# Pairing a minibinder with a strand of a PqqD family protein

An arginine on an exposed strand is the landmark of this site on a PqqD family protein from Clostridia. An 84-residue minibinder lays its own strand alongside and brings acidic side chains up to the arginine's positive charge. Every structure and binding outcome here is a computational prediction, not a measurement.

Target sequence: MKLKDTYISHESDGEQVLVDTSCEFSGVIRNNSTSAFIVELLRHDTTLDEIADAMFEKYDAPRDRLRADAEAVIEKLRSVGAIEE

Starting binder: NNEEEEITDEDVDEIFDFLVEEAKNGSKFAFNLLRKLLSEMGIEVEEESEEADKKLLKLALKTPRKEWYKVMKKSMKVLYIPVN

Here is the predicted structure of the unmutated complex.
Amino acid sequence: MKLKDTYISHESDGEQVLVDTSCEFSGVIRNNSTSAFIVELLRHDTTLDEIADAMFEKYDAPRDRLRADAEAVIEKLRSVGAIEE
Amino acid sequence: NNEEEEITDEDVDEIFDFLVEEAKNGSKFAFNLLRKLLSEMGIEVEEESEEADKKLLKLALKTPRKEWYKVMKKSMKVLYIPVN
């Protein structure tokens, strides 16, 4: 799975804004630094487990919590059609 | 349970400045969105070409900011993706 290439990102002070330039979503997505980390991993084809492993290396939190957080972010992105399977 | 929120004037300013900078750097995606938004304002825009893109950017910068507030608030929403 990966983020659609029509999403362009702007980052400032640890926040991220994704803009859907195809206008299918007709909006913007605002991410905190943790969600932005997940989104940057999604720029290339990847899996939930690979994302969880990368988060576990970066964050001092239980892996099962990090995996659940990543899954929630991915599902929200899917809900607006931002994910390519 | 809808997490979509209305876009603010501050959000429009941020998005517009970002689109202009990306267009200056040659992003076709940014030009296409700017073109679509101008068309939604009722402004006649030329089809994509190198000359049309330069004119498009000039037109976008000349368009009053209040028109960008109006079109983006009508056309765009903000989705927050919190991670706790």

The landmark is target Arg30, which initially forms salt bridges with binder Asp11 and Glu14. Binder residues 77 to 81 form the paired strand, followed by a short tail.

Each mutant is compared with the parent sequence, meaning the best design so far. Substitutions always belong to the binder and carry forward only where stated.

## The second helix and the target's loops

Problem: Does Ile7Met/Phe29Asn/Lys36Arg/Lys77Arg loosen the binder's hold on the target?

Solution: No, the predicted hold becomes firmer, and this mutant becomes the parent sequence. Binder Asn29 keeps phenylalanine's contact with target Thr21 but gives up Thr6 and Ile8. Both arginines retain the lysines' contacts, Met7 has no steady partner, and binder Ile15 gains target Val19. No single substitution can take the credit.

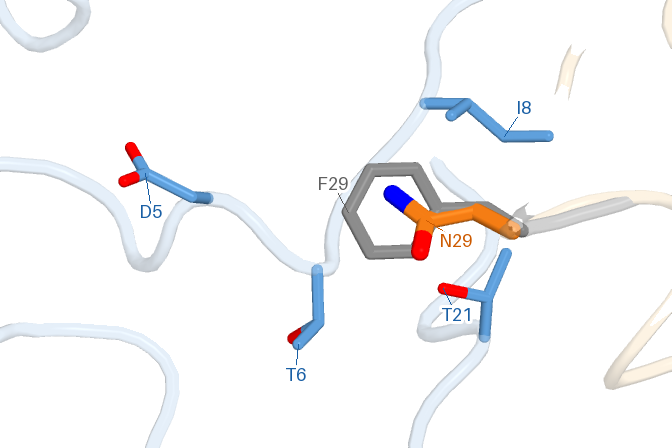
Phe29Asn near target Thr6, Ile8 and Thr21, with the old side chain gray, the new one orange and target residues blue. Throughout, dashed lines are the polar contacts of just the one model drawn; a bond that most other predictions lack is treated as absent in the text.

Problem: Predict the consequence of Leu33Lys/Met76Phe/Asn84Lys for target engagement.

Solution: Engagement is predicted to weaken. Binder Lys33 stays against target Thr21 and adds a hydrogen bond to Asp20's backbone. Binder Phe76 trades target Ser26 for Val28, while binder Val83 loses target Val73. Binder Lys84 grazes target Arg65, a possibly unfavorable meeting of positive charges.

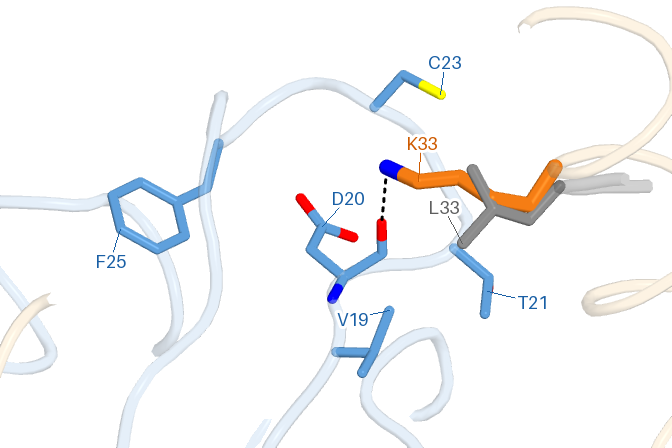
Leu33Lys beside target Val19, Asp20, Thr21 and Cys23.

## The paired strand and tail

Problem: Does Leu79Ile reduce the binder's affinity for the target?

Solution: No, predicted affinity stays about the same. The side chain exchanges target Ile29 for Phe25, while the backbone hydrogen bonds to target Val28 and Arg30 persist. Either hydrophobic shape seems acceptable with the strands still paired.

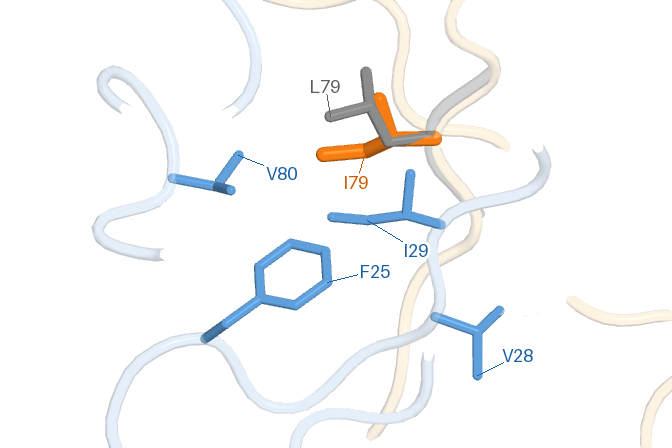
Leu79Ile among target Phe25, Val28, Ile29 and Val80.

Problem: Does Glu14Asp/Asn29Phe/Val83Leu make the binder stick better?

Solution: No, modelled binding worsens. Binder Asp14 hydrogen-bonds to target His10 and Ser12 but loses the Arg30 salt bridge, plausibly because it is shorter than glutamate. Binder Phe29 regains target Thr6, and binder Leu83 loses valine's contact with target Ser35. The broken bridge is a suspect, though not an isolated one.

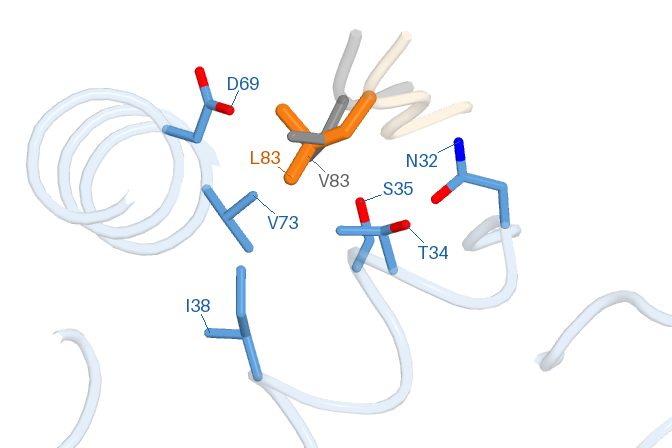
Val83Leu near target Asn32, Thr34, Ser35, Asp69 and Val73.

Problem: Does Glu14Lys/Pro82Gln/Val83Gln loosen the hold?

Solution: Yes, the predicted hold is reduced. Reversing the charge at binder position 14 swaps target Arg30 for Asp13 as the salt-bridge partner and forfeits His10. Binder Gln82 rests against target Asn32, while Gln83 brings a polar group to nonpolar target Val73. New hydrogen bonds from binder Arg36 and Ile81 apparently do not compensate.

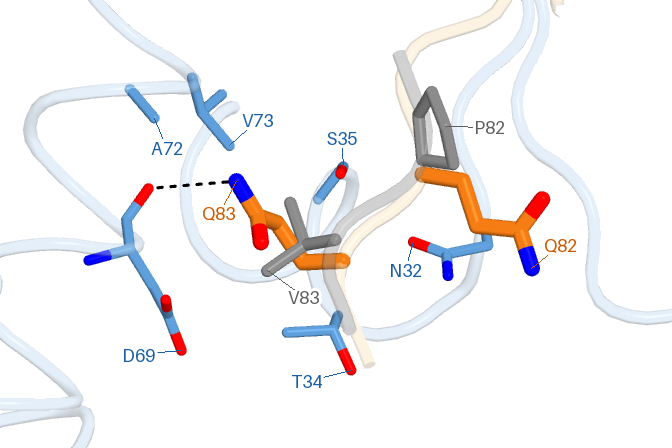
Val83Gln and Pro82Gln near target Asn32, Thr34, Asp69 and Val73.

## The rim of the interface

Problem: What does Glu22Asp do to target engagement?

Solution: Probably little, as the prediction is about level. Both acids only brush target Ile8, which offers no charge to pair with, so their length may matter little. Binder Glu14 loses its contact with target His10 at no evident cost.

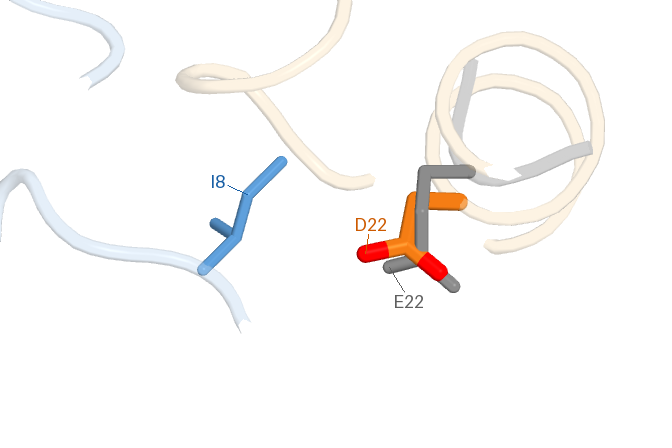
Glu22Asp beside target Ile8.

Problem: Does Asn29Ile reduce affinity?

Solution: Yes, it reduces predicted affinity. The binder's new isoleucine keeps target Thr21 and adds Ile8, and binder Leu79 gains target Val80. These gains do not explain the decline, but they suggest that extra hydrophobic contact at position 29 need not help.

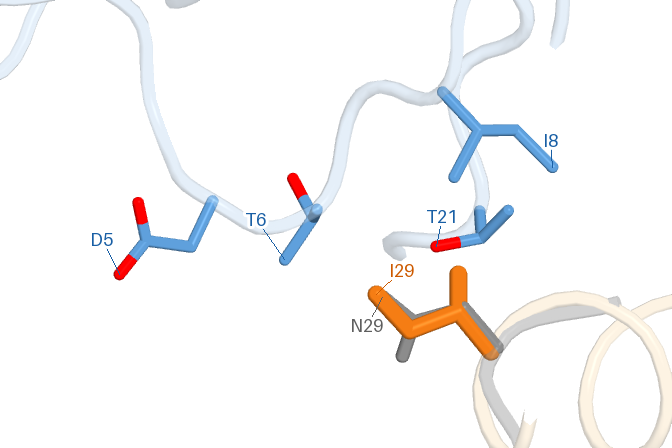
Asn29Ile near target Thr6, Ile8 and Thr21.

Problem: Does Glu3Trp/Glu4Val/Met76Leu improve binding?

Solution: No, binding is expected to worsen. Binder Trp3 lies against target Lys76, replacing glutamate's salt bridge with an uncharged contact, which may be a poor trade. Binder Val4 loses a faint touch on target Phe25, while binder Leu76 keeps methionine's contacts with target Ser26 and Gly27.

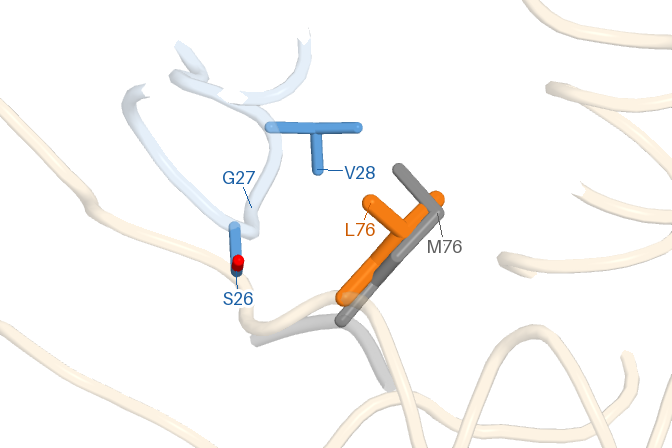
Met76Leu beside target Ser26, Gly27 and Val28.

## The tail beside target Asn32

Problem: Does Asp11Glu/Leu33Ile/Pro82Lys/Val83Thr loosen the hold?

Solution: Yes, the computed hold weakens. Binder Glu11 preserves the bridge to target Arg30, and Ile33 still meets target Thr21. In the tail, Lys82 leans on target Asn32, while the more polar Thr83 loses target Asp69. Binder Ile15 also slips off target Val19, leaving several possible causes.

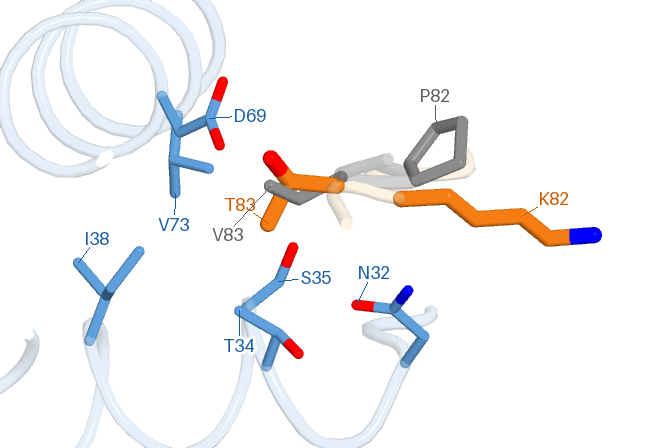
Val83Thr and Pro82Lys near target Asn32, Thr34, Ser35, Asp69 and Val73.

Problem: Predict the consequence of Pro82Asn for target engagement.

Solution: Predicted engagement is much stronger, and this mutant becomes the parent sequence. Proline only skims target Asn32 and Ser35, whereas asparagine nestles against Asn32 and hydrogen-bonds to its backbone. Binder Ile81 and Val83 gain backbone hydrogen bonds to target Asn32 and Ser35 respectively, although Val83 loses target Val73. A short, neutral, polar residue, free of proline's rigid ring, probably helps seat the tail.

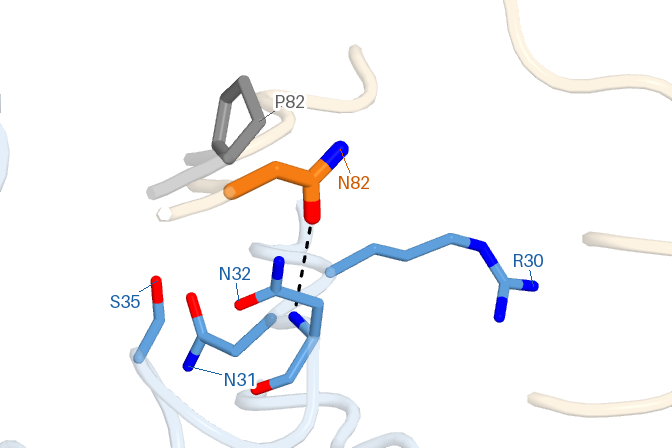
Pro82Asn beside target Arg30, Asn31, Asn32 and Ser35.

## The helices and the target's sheet

Problem: Does Phe18Tyr reduce affinity?

Solution: Yes, predicted affinity falls. Tyrosine keeps target Ile8, Ser9 and His10 and adds a hydrogen bond to Ser9's backbone, but loses Val19. A fully nonpolar ring that reaches this valine seems more valuable than the added bond.

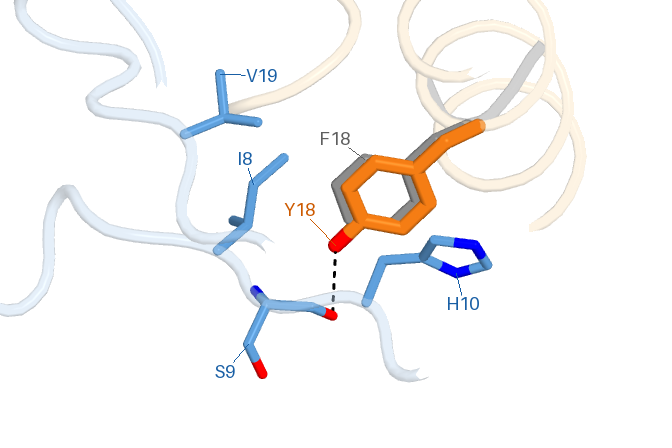
Phe18Tyr against target Ile8, Ser9, His10 and Val19.

Problem: Does Glu5Arg/Ile15Thr/Ser49Thr make the binder stick better?

Solution: Yes, modelled binding improves, and this mutant becomes the parent sequence. Binder Glu14 gains a hydrogen bond to target Ser12. However, Thr15 touches target Val19 and Val28 more lightly than isoleucine, and binder Ile81 loses its backbone bond to target Asn32. Binder Arg5 sits near the like-charged target Arg30, and Thr49 has no steady partner. The contacts leave the gain largely unexplained.

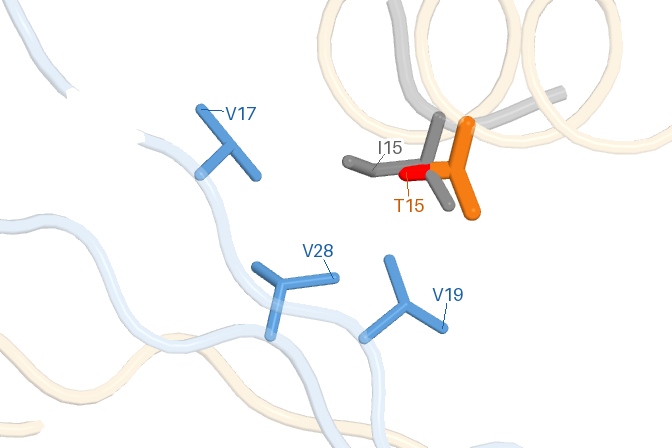
Ile15Thr near target Val17, Val19 and Val28.

Problem: Does Asn1Tyr/Thr15Ser/Ser75Ala/Tyr80Leu loosen the hold?

Solution: Yes, the predicted hold drops sharply. Binder Leu80 still meets target Arg30, but lacks an aromatic face to set against its charge. The smaller binder Ser15 loses target Val19, while Tyr1 and Ala75 only graze target Lys76 and Ser26 respectively. These modest shifts do not clearly account for so large a drop.

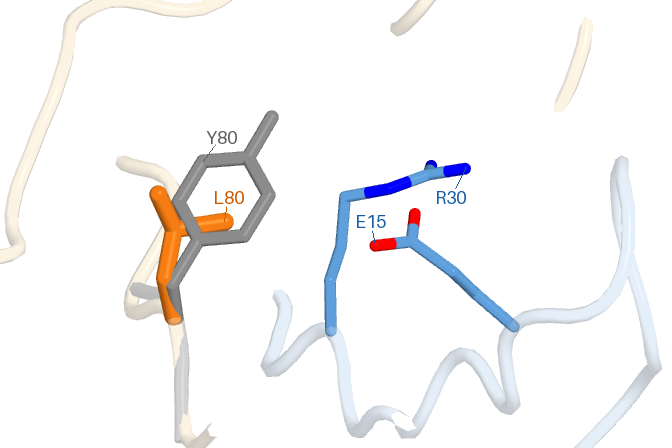
Tyr80Leu beside target Glu15 and Arg30.

Problem: What does Asp17Asn/Asn29Tyr/Tyr80Thr/Asn82Ser do to engagement?

Solution: Predicted engagement is roughly unchanged. Binder Tyr29 spreads from target Thr21 onto Asp5, Thr6 and Ile8, while Asn17 makes no steady contact. Binder Thr80 scarcely reaches target Arg30, and Ser82 stays against target Asn32 without asparagine's hydrogen bond. Gains and losses may cancel, but neither Tyr80 nor Asn82 appears indispensable.

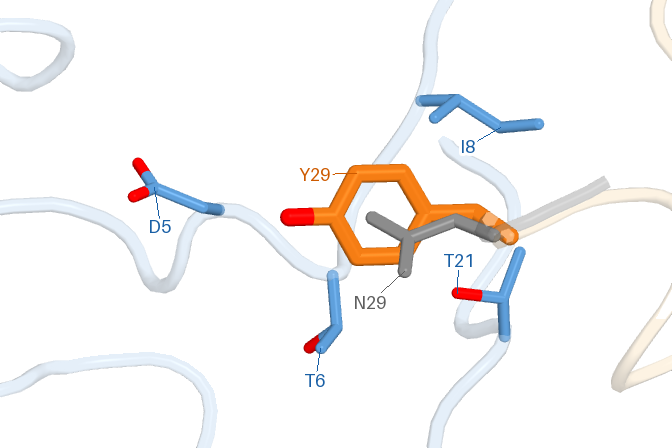
Asn29Tyr near target Asp5, Thr6, Ile8 and Thr21.

Problem: Does Glu4Ile/Glu10Lys/Glu44Asp reduce affinity?

Solution: No, computed affinity stays about level. Binder Lys10 forms a new salt bridge with target Asp13, while binder positions 4 and 44 have no steady contact before or after. An exposed bridge may add little because water already satisfies both charges.

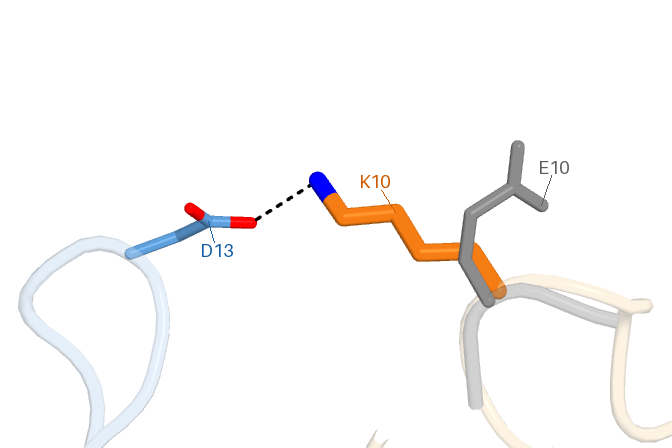
Glu10Lys beside target Asp13.

Problem: Does Glu14His/Phe18His/Asn29Leu/Val78Leu improve binding?

Solution: No, predicted binding becomes far worse. Binder His14 loses the bridge to target Arg30 and only brushes His10 and Ser12. Binder His18 hydrogen-bonds to target Ser9 and His10 but, like tyrosine, loses Val19. Binder Leu29 and Leu78 keep their predecessors' partners, while Leu79 loses target Phe25. Disturbing positions 14 and 18 together is a plausible cause.

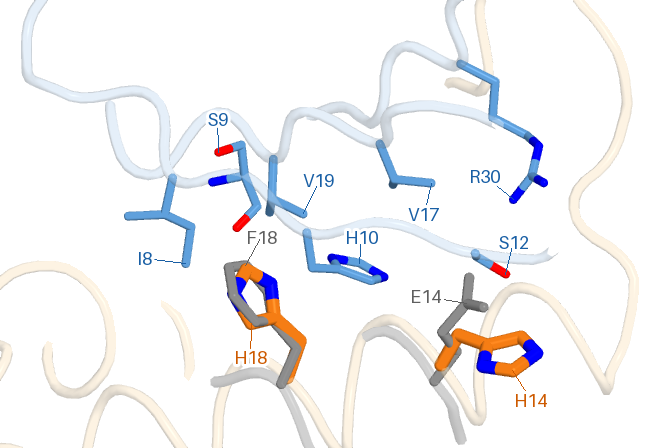
Phe18His and Glu14His near target Ile8, Ser9, His10, Ser12, Val19 and Arg30.

## Around target Arg30

Problem: Does Glu14Thr/Ile81Arg/Asn84Ala loosen the hold?

Solution: Yes, the prediction is far worse, and the complex is too uncertain for new contacts to be read. In the parent sequence, binder Ile81 sits among target Ile29, Val73, Lys76 and Leu77, a largely hydrophobic pocket likely to resist arginine. The mutant also removes the acid that pairs with target Arg30 and alters binder Asn84, which makes a backbone hydrogen bond with target Arg65, so blame cannot be assigned.

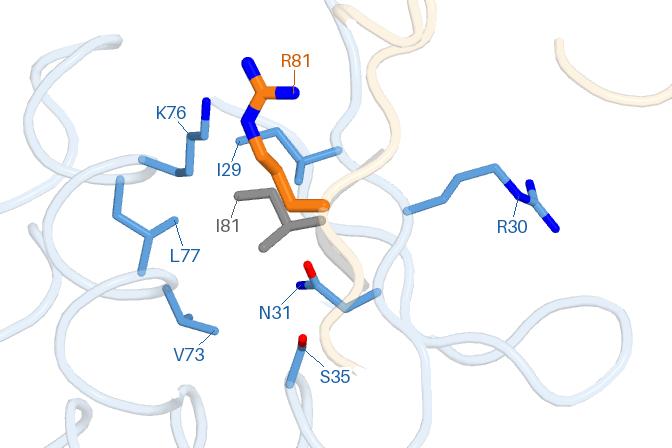
Ile81Arg with target Ile29, Val73, Lys76 and Leu77.

Problem: Predict the consequence of Glu14Gln/Leu33Met/Tyr80Trp/Asn82Asp for target engagement.

Solution: Engagement is expected to be much weaker. Binder Gln14 keeps only a hydrogen bond to target Arg30, losing the charge pairing as well as target His10 and Ser12. Binder Met33 adds target Val19 and Cys23, and Trp80 adds target Glu15. Binder Asp82 retains asparagine's contacts but introduces a charge. Broader contact apparently cannot offset the altered charges, though no substitution is isolated.

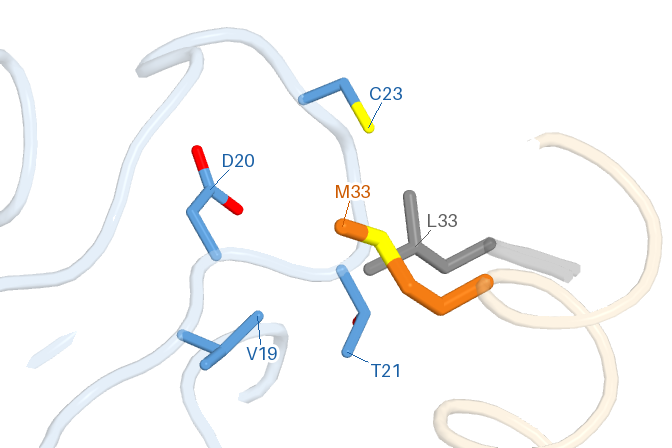
Leu33Met near target Val19, Asp20, Thr21 and Cys23.

## What the target wants from a binder

The best design carries Glu5Arg/Ile7Met/Ile15Thr/Phe29Asn/Lys36Arg/Ser49Thr/Lys77Arg/Pro82Asn. It is predicted to bind far better than the starting binder, with a confidently modelled interface.

Final binder: NNEEREMTDEDVDETFDFLVEEAKNGSKNAFNLLRRLLSEMGIEVEEETEEADKKLLKLALKTPRKEWYKVMKKSMRVLYINVN

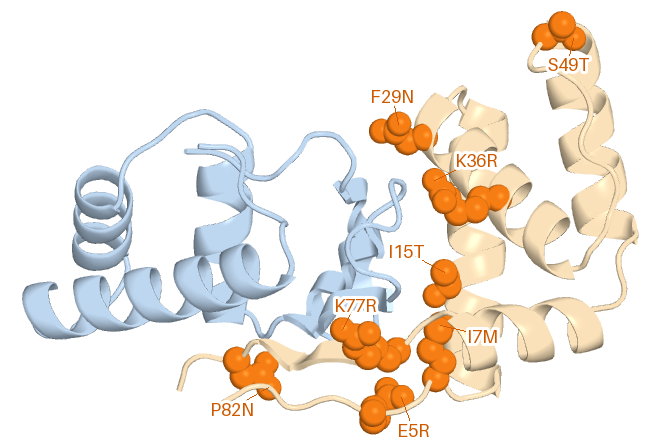
The final complex, with the target pale blue, the binder pale orange and side chains that differ from the start as orange spheres.

The predictions favor a binder strand paired with target Ser26, Val28 and Arg30. Along that strand, they support leucine or isoleucine at position 79 and a hydrophobic Ile81 in the pocket by target Ile29 and Leu77. In the tail, they favor a short, neutral, polar residue at 82 beside target Asn32, with Pro82Asn the clearest single gain.

On the first helix, they favor binder Phe18 reaching target Val19 and binder Glu14 bridging to target Arg30. Every mutant that replaces Glu14 or the tail's Val83 fares worse, though always with other substitutions present. Asparagine serves at binder position 29, where isoleucine does worse.

The predictions argue against polar rings at binder position 18 and, more tentatively, against charge at 81 or 82. They also discourage collecting contacts for their own sake, since an added hydrogen bond or salt bridge often brings no computed gain.